The target is a HEAT repeat domain-containing protein from Gammaproteobacteria, or possibly one domain of it. The site is a mostly helical surface near its N-terminus, where hydrophobic side chains lie among arginines.

Target sequence: MSSDSTMNQRITPFRVMAAGASWRMFGSRRAAETLLQAMSGGDEQSRMLAGMSLIKAGRRSFDLIMERVEASEASTALVRLLPDIDGERARKVLQSIAAGDQGELKETARECVDLLDRIDSLAPEDR

Starting design, an 86-residue minibinder: EPFREPDKFMKQFKKYGSDDGEPERMFFILYFAYKMLVEMLENAKDPEEREELEEDMEAAEEVLDNILKMLKKIYKKNKAKKKKKK

In silico complex, binder last:
């Protein structure tokens, strides 16, 4: 079942802004669904706004994305947000995803881990 | 009512506002976006478009109301603290 065909509703940048505020301030699960919907089915502007809102909500969004990964409903766009939310936590989770069985997520997770590894190698004194 | 009289709420925010100003900023950004939705609905003729705009307006009103309740709570606390401080 393709996620694109069932989510043809237009998500305006305004609805994303309202959902972003509600998610960040109150943790509304309805707002979370709007943000996730924008990440998978929104236009470029709505995706950027939703991504920023998810990043700014911190741990709450990290947990939400992992919920979607466990349900096999996460996109690569969601997985790519994890380092921006919490880089230390993201490394462990991305390594686990890379070892899992969700094809496109595996490749994206490996790319994210490789990037995090390169950043660590640029500061050898902090090993 | 808070949607129509932002100046009255601005005076309270100035004196008793939150520590980082983040709820106030989100309130005013969303409030201006809400005013844009009102204008868009006034010009929209397609019934499906109008229903979508009304849903967006309803969602915005809910969030604005919740932020306002939070802000009233914050500056009630801050007002009490400043009264005791000298």
């Amino acid at each position: 079942m393709s996620s694109d065909s069932t989510m043809n509703q237009r998500i305006t940048p305004f609805r994303v802004m309202a959902a972003g505020a509600s998610w960040r301030m109150f943790g509304s699960r309805r707002a979370a669904e709007t943000l996730l919907q924008a990440m998978s089915g929104g236009d470029e502007q709505s995706r950027m706004l939703a991504g920023m809102s998810l990043i700014k909500a911190g741990r709450r969004s990290f947990d939400l994305i992992m919920e979607r990964v466990e349900a096999s409903e996460a996109s690569t766009a969601l997985v790519r947000l994890l380092p921006d939310i919490d880089g230390e936590r993201a490394r462990k989770v991305l390594q686990s995803i890379a070892a899992g069985d969700q094809g496109e997520l595996k490749e994206t997770a490996r790319e994210c881990v490789d990037l995090l590894d390169r950043i660590d190698s640029l500061a050898p004194e902090d090993r | 009512e808070p949607f129509r009289e932002p100046d009255k709420f601005m005076k309270q925010f100035k004196k008793y506002g939150s520590d980082d100003g983040e709820p106030e900023r989100m309130f005013f950004i969303l409030y201006f976006a809400y005013k844009m939705l009102v204008e868009m609905l006034e010009n929209a003729k397609d019934p499906e478009e109008r229903e979508e705009l009304e849903e967006d307006m309803e969602a915005a009103e809910e969030v604005l109301d919740n932020i306002l309740k939070m802000l009233k709570k914050i500056y009630k606390k801050n007002k009490a603290k400043k009264k005791k401080k000298k």

The binder's second and third helices face the site, which runs from a loop bearing the target's Arg10 and Thr12, past Phe14, to Met25, Phe26 and Arg30. All structures and binding outcomes here are computed, not measured. Each step mutates the binder, starting from the current lead, the best design so far.

## Step 1: Positions 7 and 69

Phenylalanine goes in place of Asp7 in the first helix, and alanine in place of Lys69 in the third. Neither original residue has steady contact with the target. The predicted effect is improved engagement, and this variant becomes the current lead. The new residues make no steady contact either, so the interface does not explain the gain.

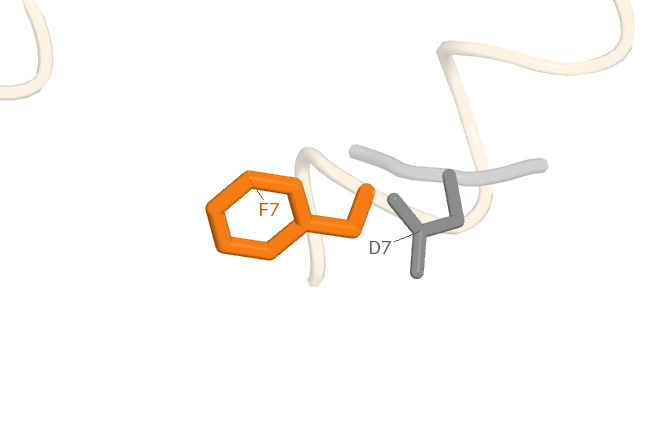
Phenylalanine (orange) in place of Asp7 (gray), with no target residue (blue in the close-ups) near enough to draw. Throughout, dashed lines are the polar contacts of just the one model drawn; the description keeps to bonds found in a majority of the models.

## Step 2: Positions 30 and 67

Arginine goes in place of Leu30, which rests on the target's Phe14 and Ala18, and methionine in place of Ile67, which meets its Phe26. Per the model, the pair probably lowers affinity greatly, and it is discarded. No reliable bound arrangement emerges. Burying a charge against a hydrophobic patch is a plausible cause, though the methionine may contribute.

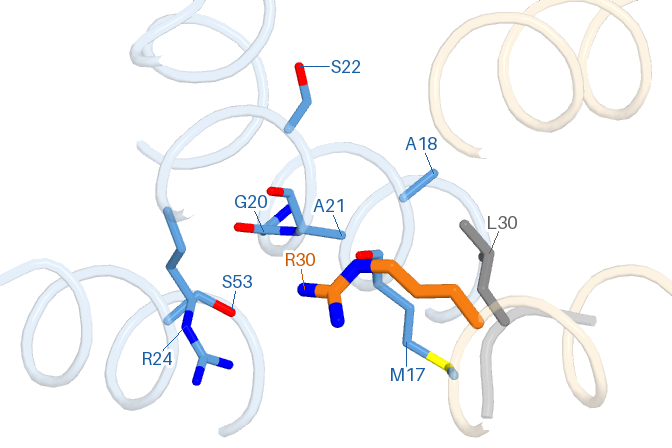
Arginine in place of Leu30, overlaid on the earlier pose, near target residues including Met17, Ala18 and Ala21.

## Step 3: Positions 23, 37 and 70

The binder takes glutamate in place of Pro23, phenylalanine in place of Leu37 and tyrosine in place of Met70. On the target, Pro23 touches Met25, Leu37 touches Phe14, and Met70 touches Met25 and Phe26. The predicted grip loosens sharply, so the lead stands. The variant cannot be placed with confidence. Larger rings may crowd the surface, or the charge may suit it poorly.

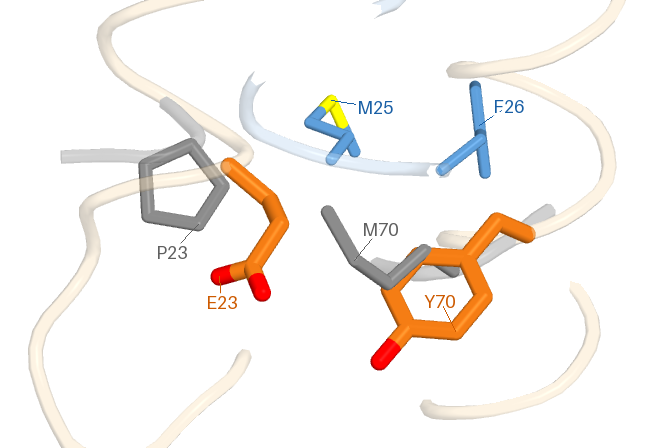
Tyrosine in place of Met70 and glutamate in place of Pro23, with the target's Met25 and Phe26.

## Step 4: Position 36

Glutamine goes in place of Met36, a second-helix residue with no steady target contact. The binder is expected to bind about as before, and the mutation is not kept. Gln36 only grazes the target's Phe14, suggesting a peripheral position that tolerates a polar group.

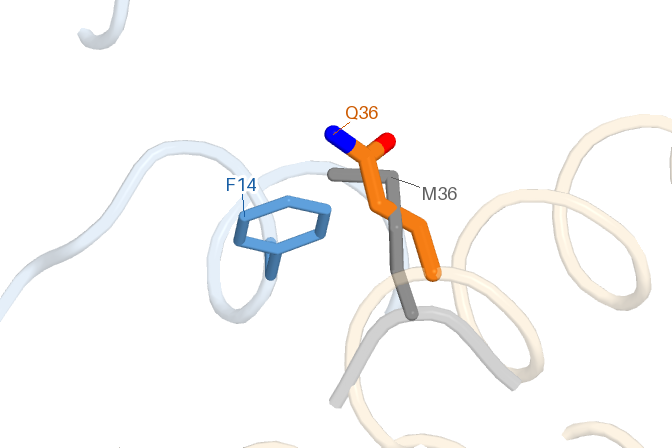
Glutamine in place of Met36, beside the target's Phe14.

## Step 5: Positions 30, 52 and 67

This step puts isoleucine in place of Leu30, aspartate in place of Glu52 and leucine in place of Ile67. The originals lie against the target's Phe14 and Ala18, its Thr12, and its Phe26, respectively. With these mutations the modelled hold loosens, and the lead is retained.

Ile30 meets the target's Met17 instead of its former partners, the shorter Asp52 merely brushes Arg15, and Leu67 stays on Phe26. The lost packing at 30 or 52 may be responsible: similar chemistry does not guarantee similar shape or reach.

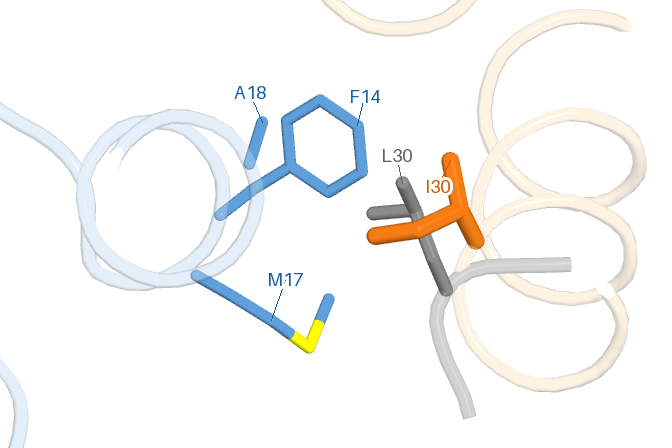
Isoleucine in place of Leu30, with the target's Phe14, Met17 and Ala18.

## Step 6: Position 66

Lysine goes in place of Asn66, which lies against the target's Phe26 from the third helix. Predicted engagement improves, and the variant becomes the current lead. Lys66 touches the same ring. Its hydrocarbon stem may suit that surface better than a short polar amide, and lysine is also more comfortable in a helix.

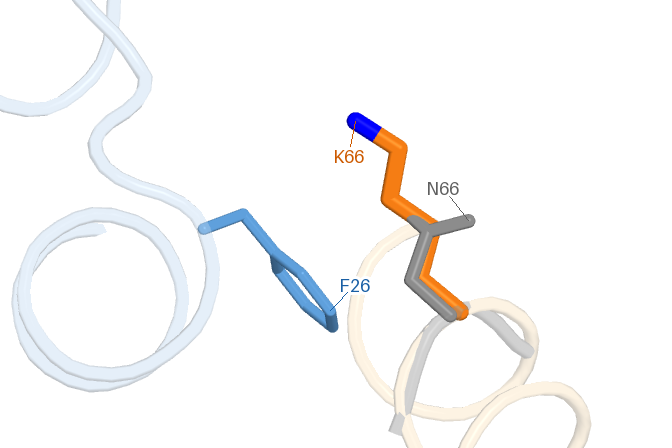
Lysine in place of Asn66, beside the target's Phe26.

## Step 7: Positions 22 and 67

Proline goes in place of Glu22, which forms a salt bridge with the target's Arg24, and leucine in place of Ile67, a neighbor of its Phe26. The model indicates that affinity probably falls steeply, and neither mutation is kept. It finds no dependable pose. Proline removes the charge and constrains the backbone early in the second helix, which could matter, but this pair does not isolate it.

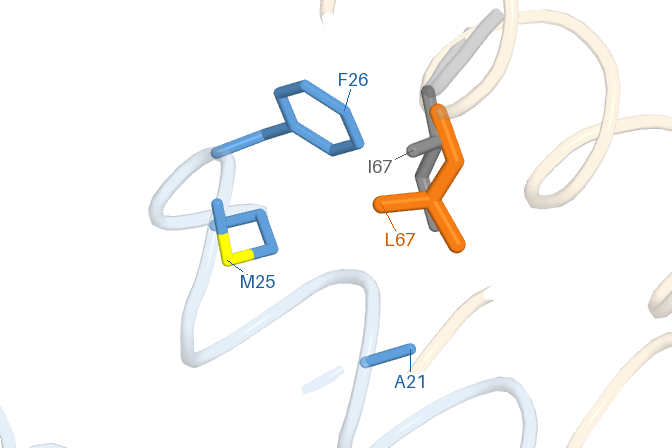
Leucine in place of Ile67, with the target's Ala21, Met25 and Phe26.

## Step 8: Position 60

The binder takes glycine in place of Ala60, which in the current lead just reaches the target's Ala18. Its computed grip tightens, and the glycine is carried forward.

Gly60 only skims the target's Phe14 and Ala18, but the surroundings rearrange. The binder's Leu30 and Tyr34 gain contact with Phe14, and its Ala59 with the target's Arg15. Meanwhile, its Met36 and Met40 leave Phe14, and its Val63 leaves the target's Ala21. Removing a methyl group seems to let the helices settle differently around the ring, outweighing glycine's usual cost to helix stability.

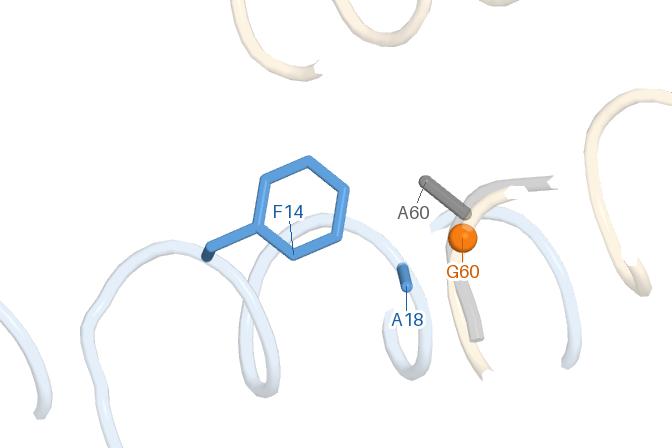
Glycine in place of Ala60, with the target's Phe14 and Ala18.

## Step 9: Positions 26, 66 and 70

Aspartate goes in place of Met26, alanine in place of Lys66 and leucine in place of Met70. The binder's Met26 covers the target's Ala21, Arg24 and Met25; Lys66 touches Phe26, and Met70 touches Met25 and Phe26. The variant is predicted to bind much as before and is set aside.

Asp26 pairs with the target's Arg24 and still touches Met25, while the binder's Glu22 loses its bridge to that arginine. Ala66 and Leu70 both meet the target's Phe26. One salt bridge replaces another, which may explain the lack of gain.

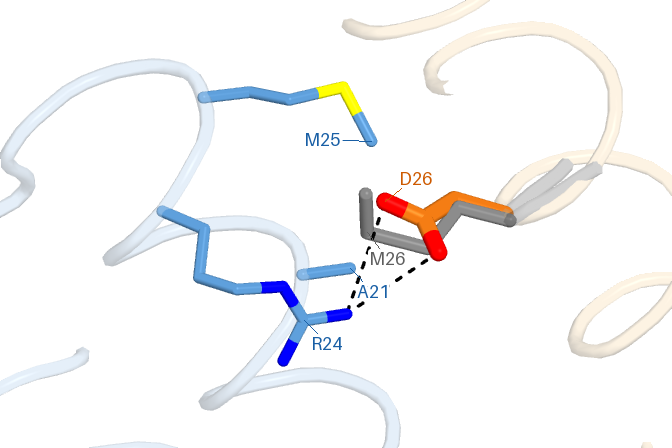
Aspartate in place of Met26, with the old binder overlaid on the new pose, beside the target's Ala21, Arg24 and Met25.

## Step 10: Position 26

Aspartate goes in place of Met26 alone, again replacing the side chain that spans the target's Ala21, Arg24 and Met25. The predicted hold is essentially unchanged, as is the lead. Asp26 bridges to the target's Arg24 and Lys56 and touches Met25, but misses Ala21, and the binder's Pro23 comes off Met25. Better charge pairing appears to be offset by poorer packing.

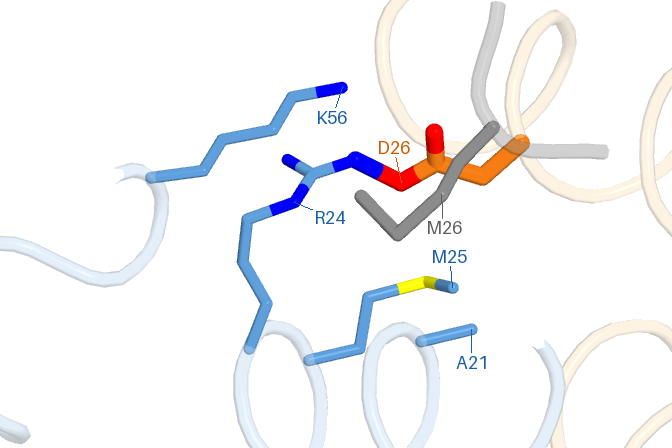
Aspartate in place of Met26, with the target's Ala21, Arg24, Met25 and Lys56.

## Step 11: Positions 26, 42 and 76

This step puts glutamate in place of Met26, lysine in place of Glu42 and alanine in place of Lys76. Of the three, only Met26 has steady target contacts, with Ala21, Arg24 and Met25. The computed effect is better engagement, and all three mutations enter the current lead.

Glu26 forms a salt bridge with the target's Arg24, which the binder's Glu22 gives up, and keeps contact with Ala21 and Met25. One methylene longer than aspartate, it may supply charge and packing together. Lys42 and Ala76 make no steady contact, but their share in the gain is unknown.

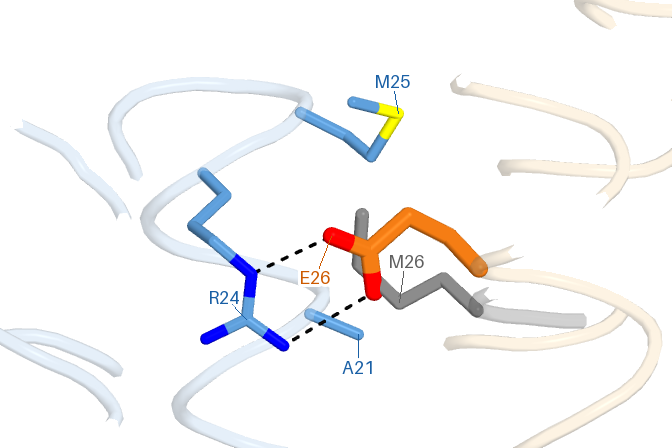
Glutamate in place of Met26, with the target's Ala21, Arg24 and Met25.

## Step 12: Positions 56 and 66

Threonine goes in place of Asp56, and phenylalanine in place of Lys66. Asp56 hydrogen-bonds to the target's Thr12, lies against Thr12 and Phe14, and pairs with Arg15; Lys66 rests on Phe26. Per the model, affinity probably drops a long way, and the variant is rejected. No trustworthy pose remains. Threonine cannot replace the salt bridge, a likely cost, although the bulky phenylalanine could also interfere.

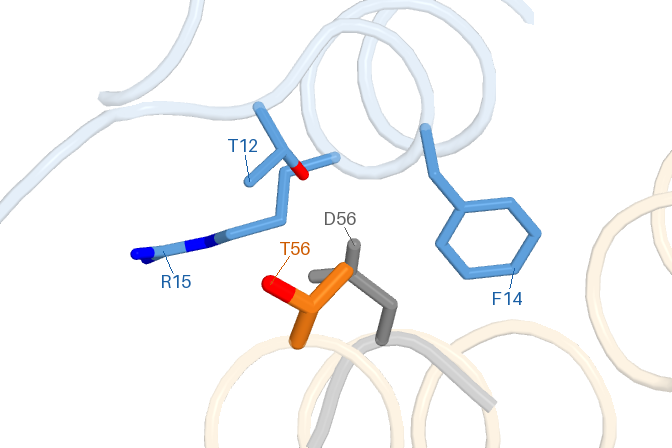
Threonine in place of Asp56, with the target's Thr12, Phe14 and Arg15.

## Step 13: Position 66

The binder takes leucine in place of Lys66, which touches the target's Phe26. Its modelled grip stays about as it was, and lysine is retained. Leu66 meets the same ring, suggesting that a nonpolar surface matters more here than a positive charge.

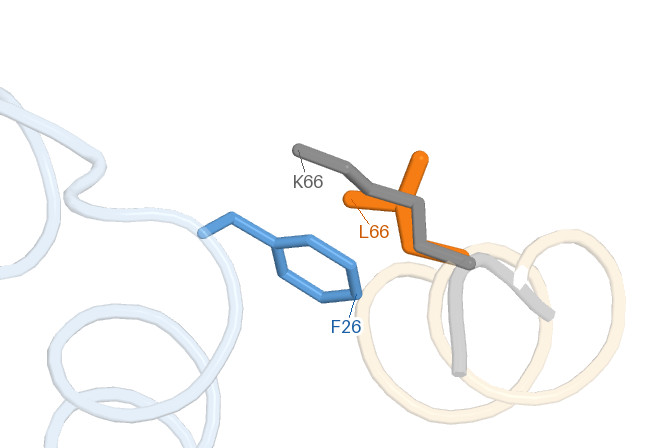
Leucine in place of Lys66, beside the target's Phe26.

## Step 14: Position 84

Proline goes in place of Lys84, near the C-terminus and without steady target contact. The binder is expected to bind about as readily as before, and the lead stays. Pro84 makes no steady contact either, and any disturbance so near the helix end probably spares the interface.

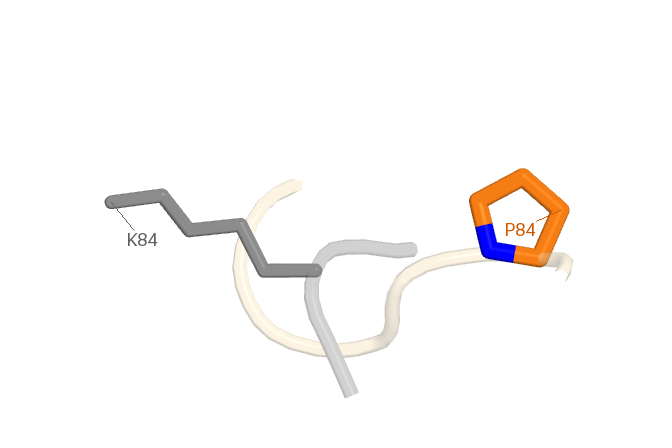
Proline in place of Lys84, with the old binder overlaid on the new pose and no target residue near enough to draw.

## Step 15: Positions 26 and 60

Aspartate goes in place of Glu26, which bridges to the target's Arg24 and touches Ala21 and Met25. Valine goes in place of Gly60, which skims the target's Phe14 and Ala18. With this pair the predicted hold loosens, and both are dropped.

Asp26 keeps the bridge and the Met25 contact but loses Ala21, and the binder's Arg25 comes near the like-charged Lys56 of the target. Val60 presses on the target's Phe14, which regains the binder's Met36 and Met40 and loses Leu30 and Tyr34. The binder's Ala33 also leaves the target's Met17. This largely reverses the rearrangement of step 8, suggesting that bulk at 60 is unwelcome, though the shorter acid may share the cost.

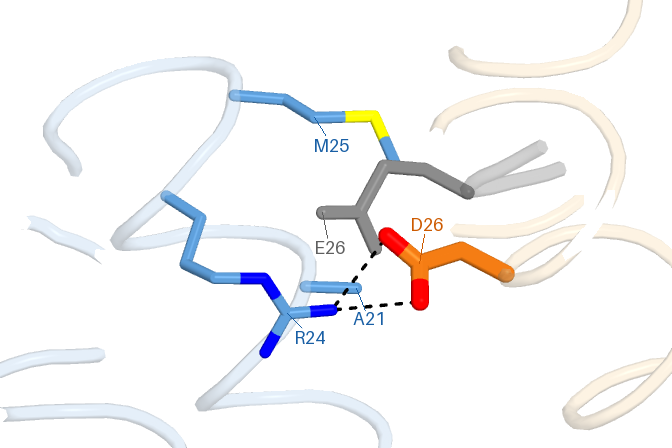
Aspartate in place of Glu26, with the target's Ala21, Arg24 and Met25.

## Step 16: Position 67

Leucine goes in place of Ile67, which lies on the target's Phe26. Predicted engagement is comparable, so isoleucine stays. Leu67 reaches the target's Met25 as well as Phe26, to no evident benefit. This tolerance suggests that the accompanying mutations caused the losses in steps 5 and 7, although those began from earlier leads.

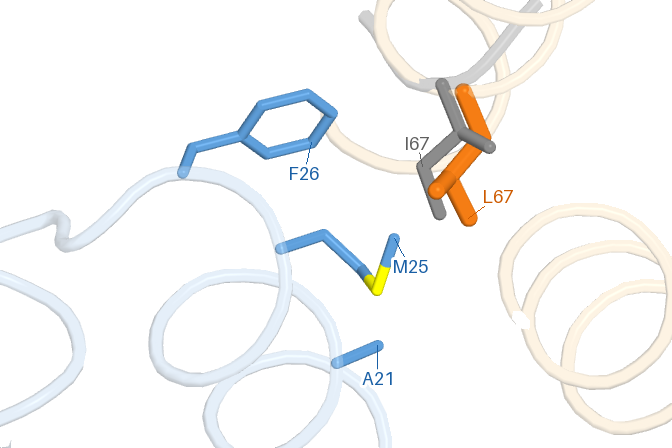
Leucine in place of Ile67, with the target's Ala21, Met25 and Phe26.

## Step 17: Positions 22 and 26

Glutamine goes in place of Glu22, now only brushing the target's Met25, and proline in place of Glu26, which pairs with Arg24 and touches Ala21 and Met25. The model points to a probable large loss of affinity, and the lead stands. Gln22 has no steady contact, and Pro26 lies against the target's Arg24 and Met25 with no salt bridge. Removing both acids near that arginine may be costly, and proline may also distort the helix.

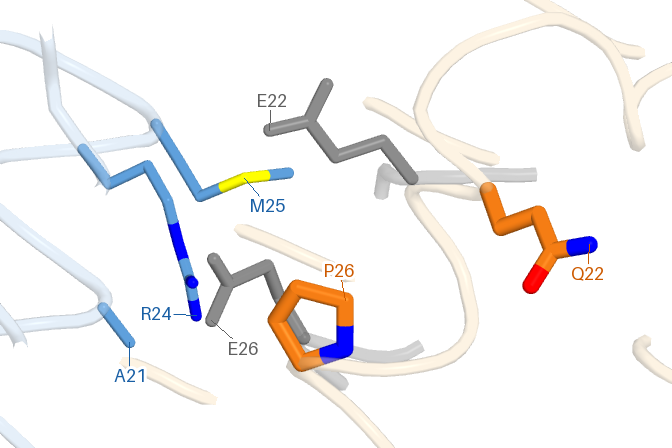
Proline in place of Glu26 and glutamine in place of Glu22, with the target's Ala21, Arg24 and Met25.

## Step 18: Positions 14, 22 and 26

The binder takes alanine in place of Lys14, proline in place of Glu22 and aspartate in place of Glu26. Lys14 has no steady target contact, Glu22 grazes the target's Met25, and Glu26 engages Ala21, Arg24 and Met25. The computed grip loosens greatly, and the mutations are not kept.

Ala14 makes no steady contact, Pro22 grazes the target's Met25, and Asp26 keeps Arg24 and Met25 while losing Ala21. Such modest contact changes do not explain so large a loss. Proline at 22 also features in step 7, making a backbone effect plausible but unproven.

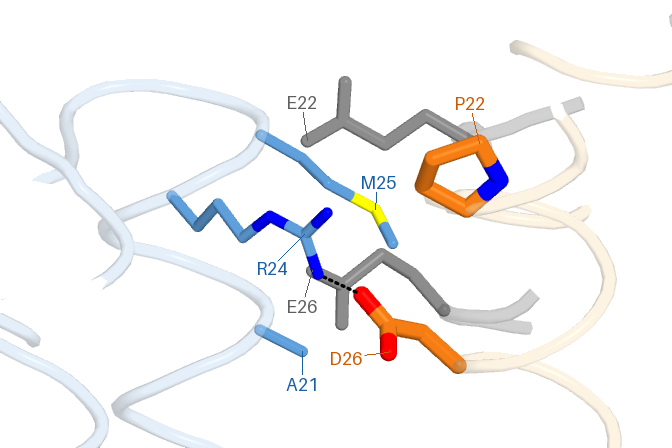
Aspartate in place of Glu26 and proline in place of Glu22, with the target's Ala21, Arg24 and Met25.

## The resulting design

The best design overall is the lead from step 11: EPFREPFKFMKQFKKYGSDDGEPEREFFILYFAYKMLVEMLKNAKDPEEREELEEDMEAGEEVLDKILAMLKKIYAKNKAKKKKKK

It carries Phe7, Glu26, Lys42, Gly60, Lys66, Ala69 and Ala76. It is predicted to bind far better than the starting design, and its interface is modelled with confidence.

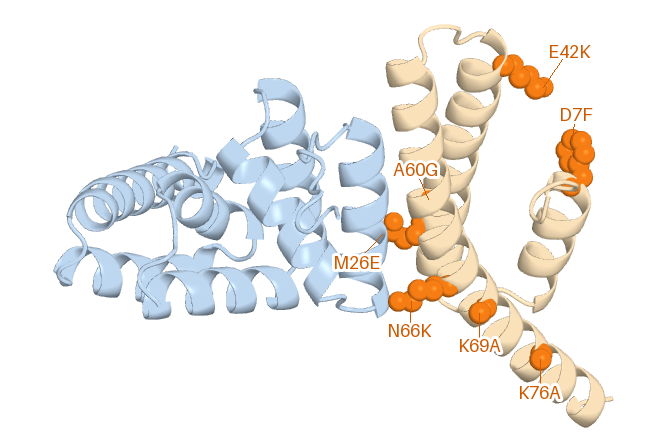
The final complex, with the target pale blue, the binder pale orange and side chains that differ from the start as orange spheres.

## What the target asks of a binder

The predictions favor hydrophobic cover for two phenylalanines of the target. Its Phe14 is met by the binder's Leu30, Ala33, Tyr34 and Leu37, with glycine at 60 apparently leaving room for the fit. Its Phe26 is met by positions 66, 67 and 70, where aliphatic surfaces serve: lysine or leucine at 66, isoleucine or leucine at 67, and methionine at 70. Between the two rings, the binder's Val63 rests on the target's Ala18 and Ser22, and its Pro23 on Met25.

Around this core, the predictions favor acids facing the target's arginines. The binder's Glu26 pairs with Arg24 while still packing, Asp56 pairs with Arg15 and hydrogen-bonds to Thr12, Glu52 pairs with Arg10, and Glu62 with Arg30.

The choices to avoid appear only in combined mutations, so each is a caution rather than a rule. They are arginine or isoleucine at 30, proline at 22 or 26, valine at 60, a shorter acid at 52, loss of the acid at 56, a charge at 23, and aromatic rings at 37, 66 or 70.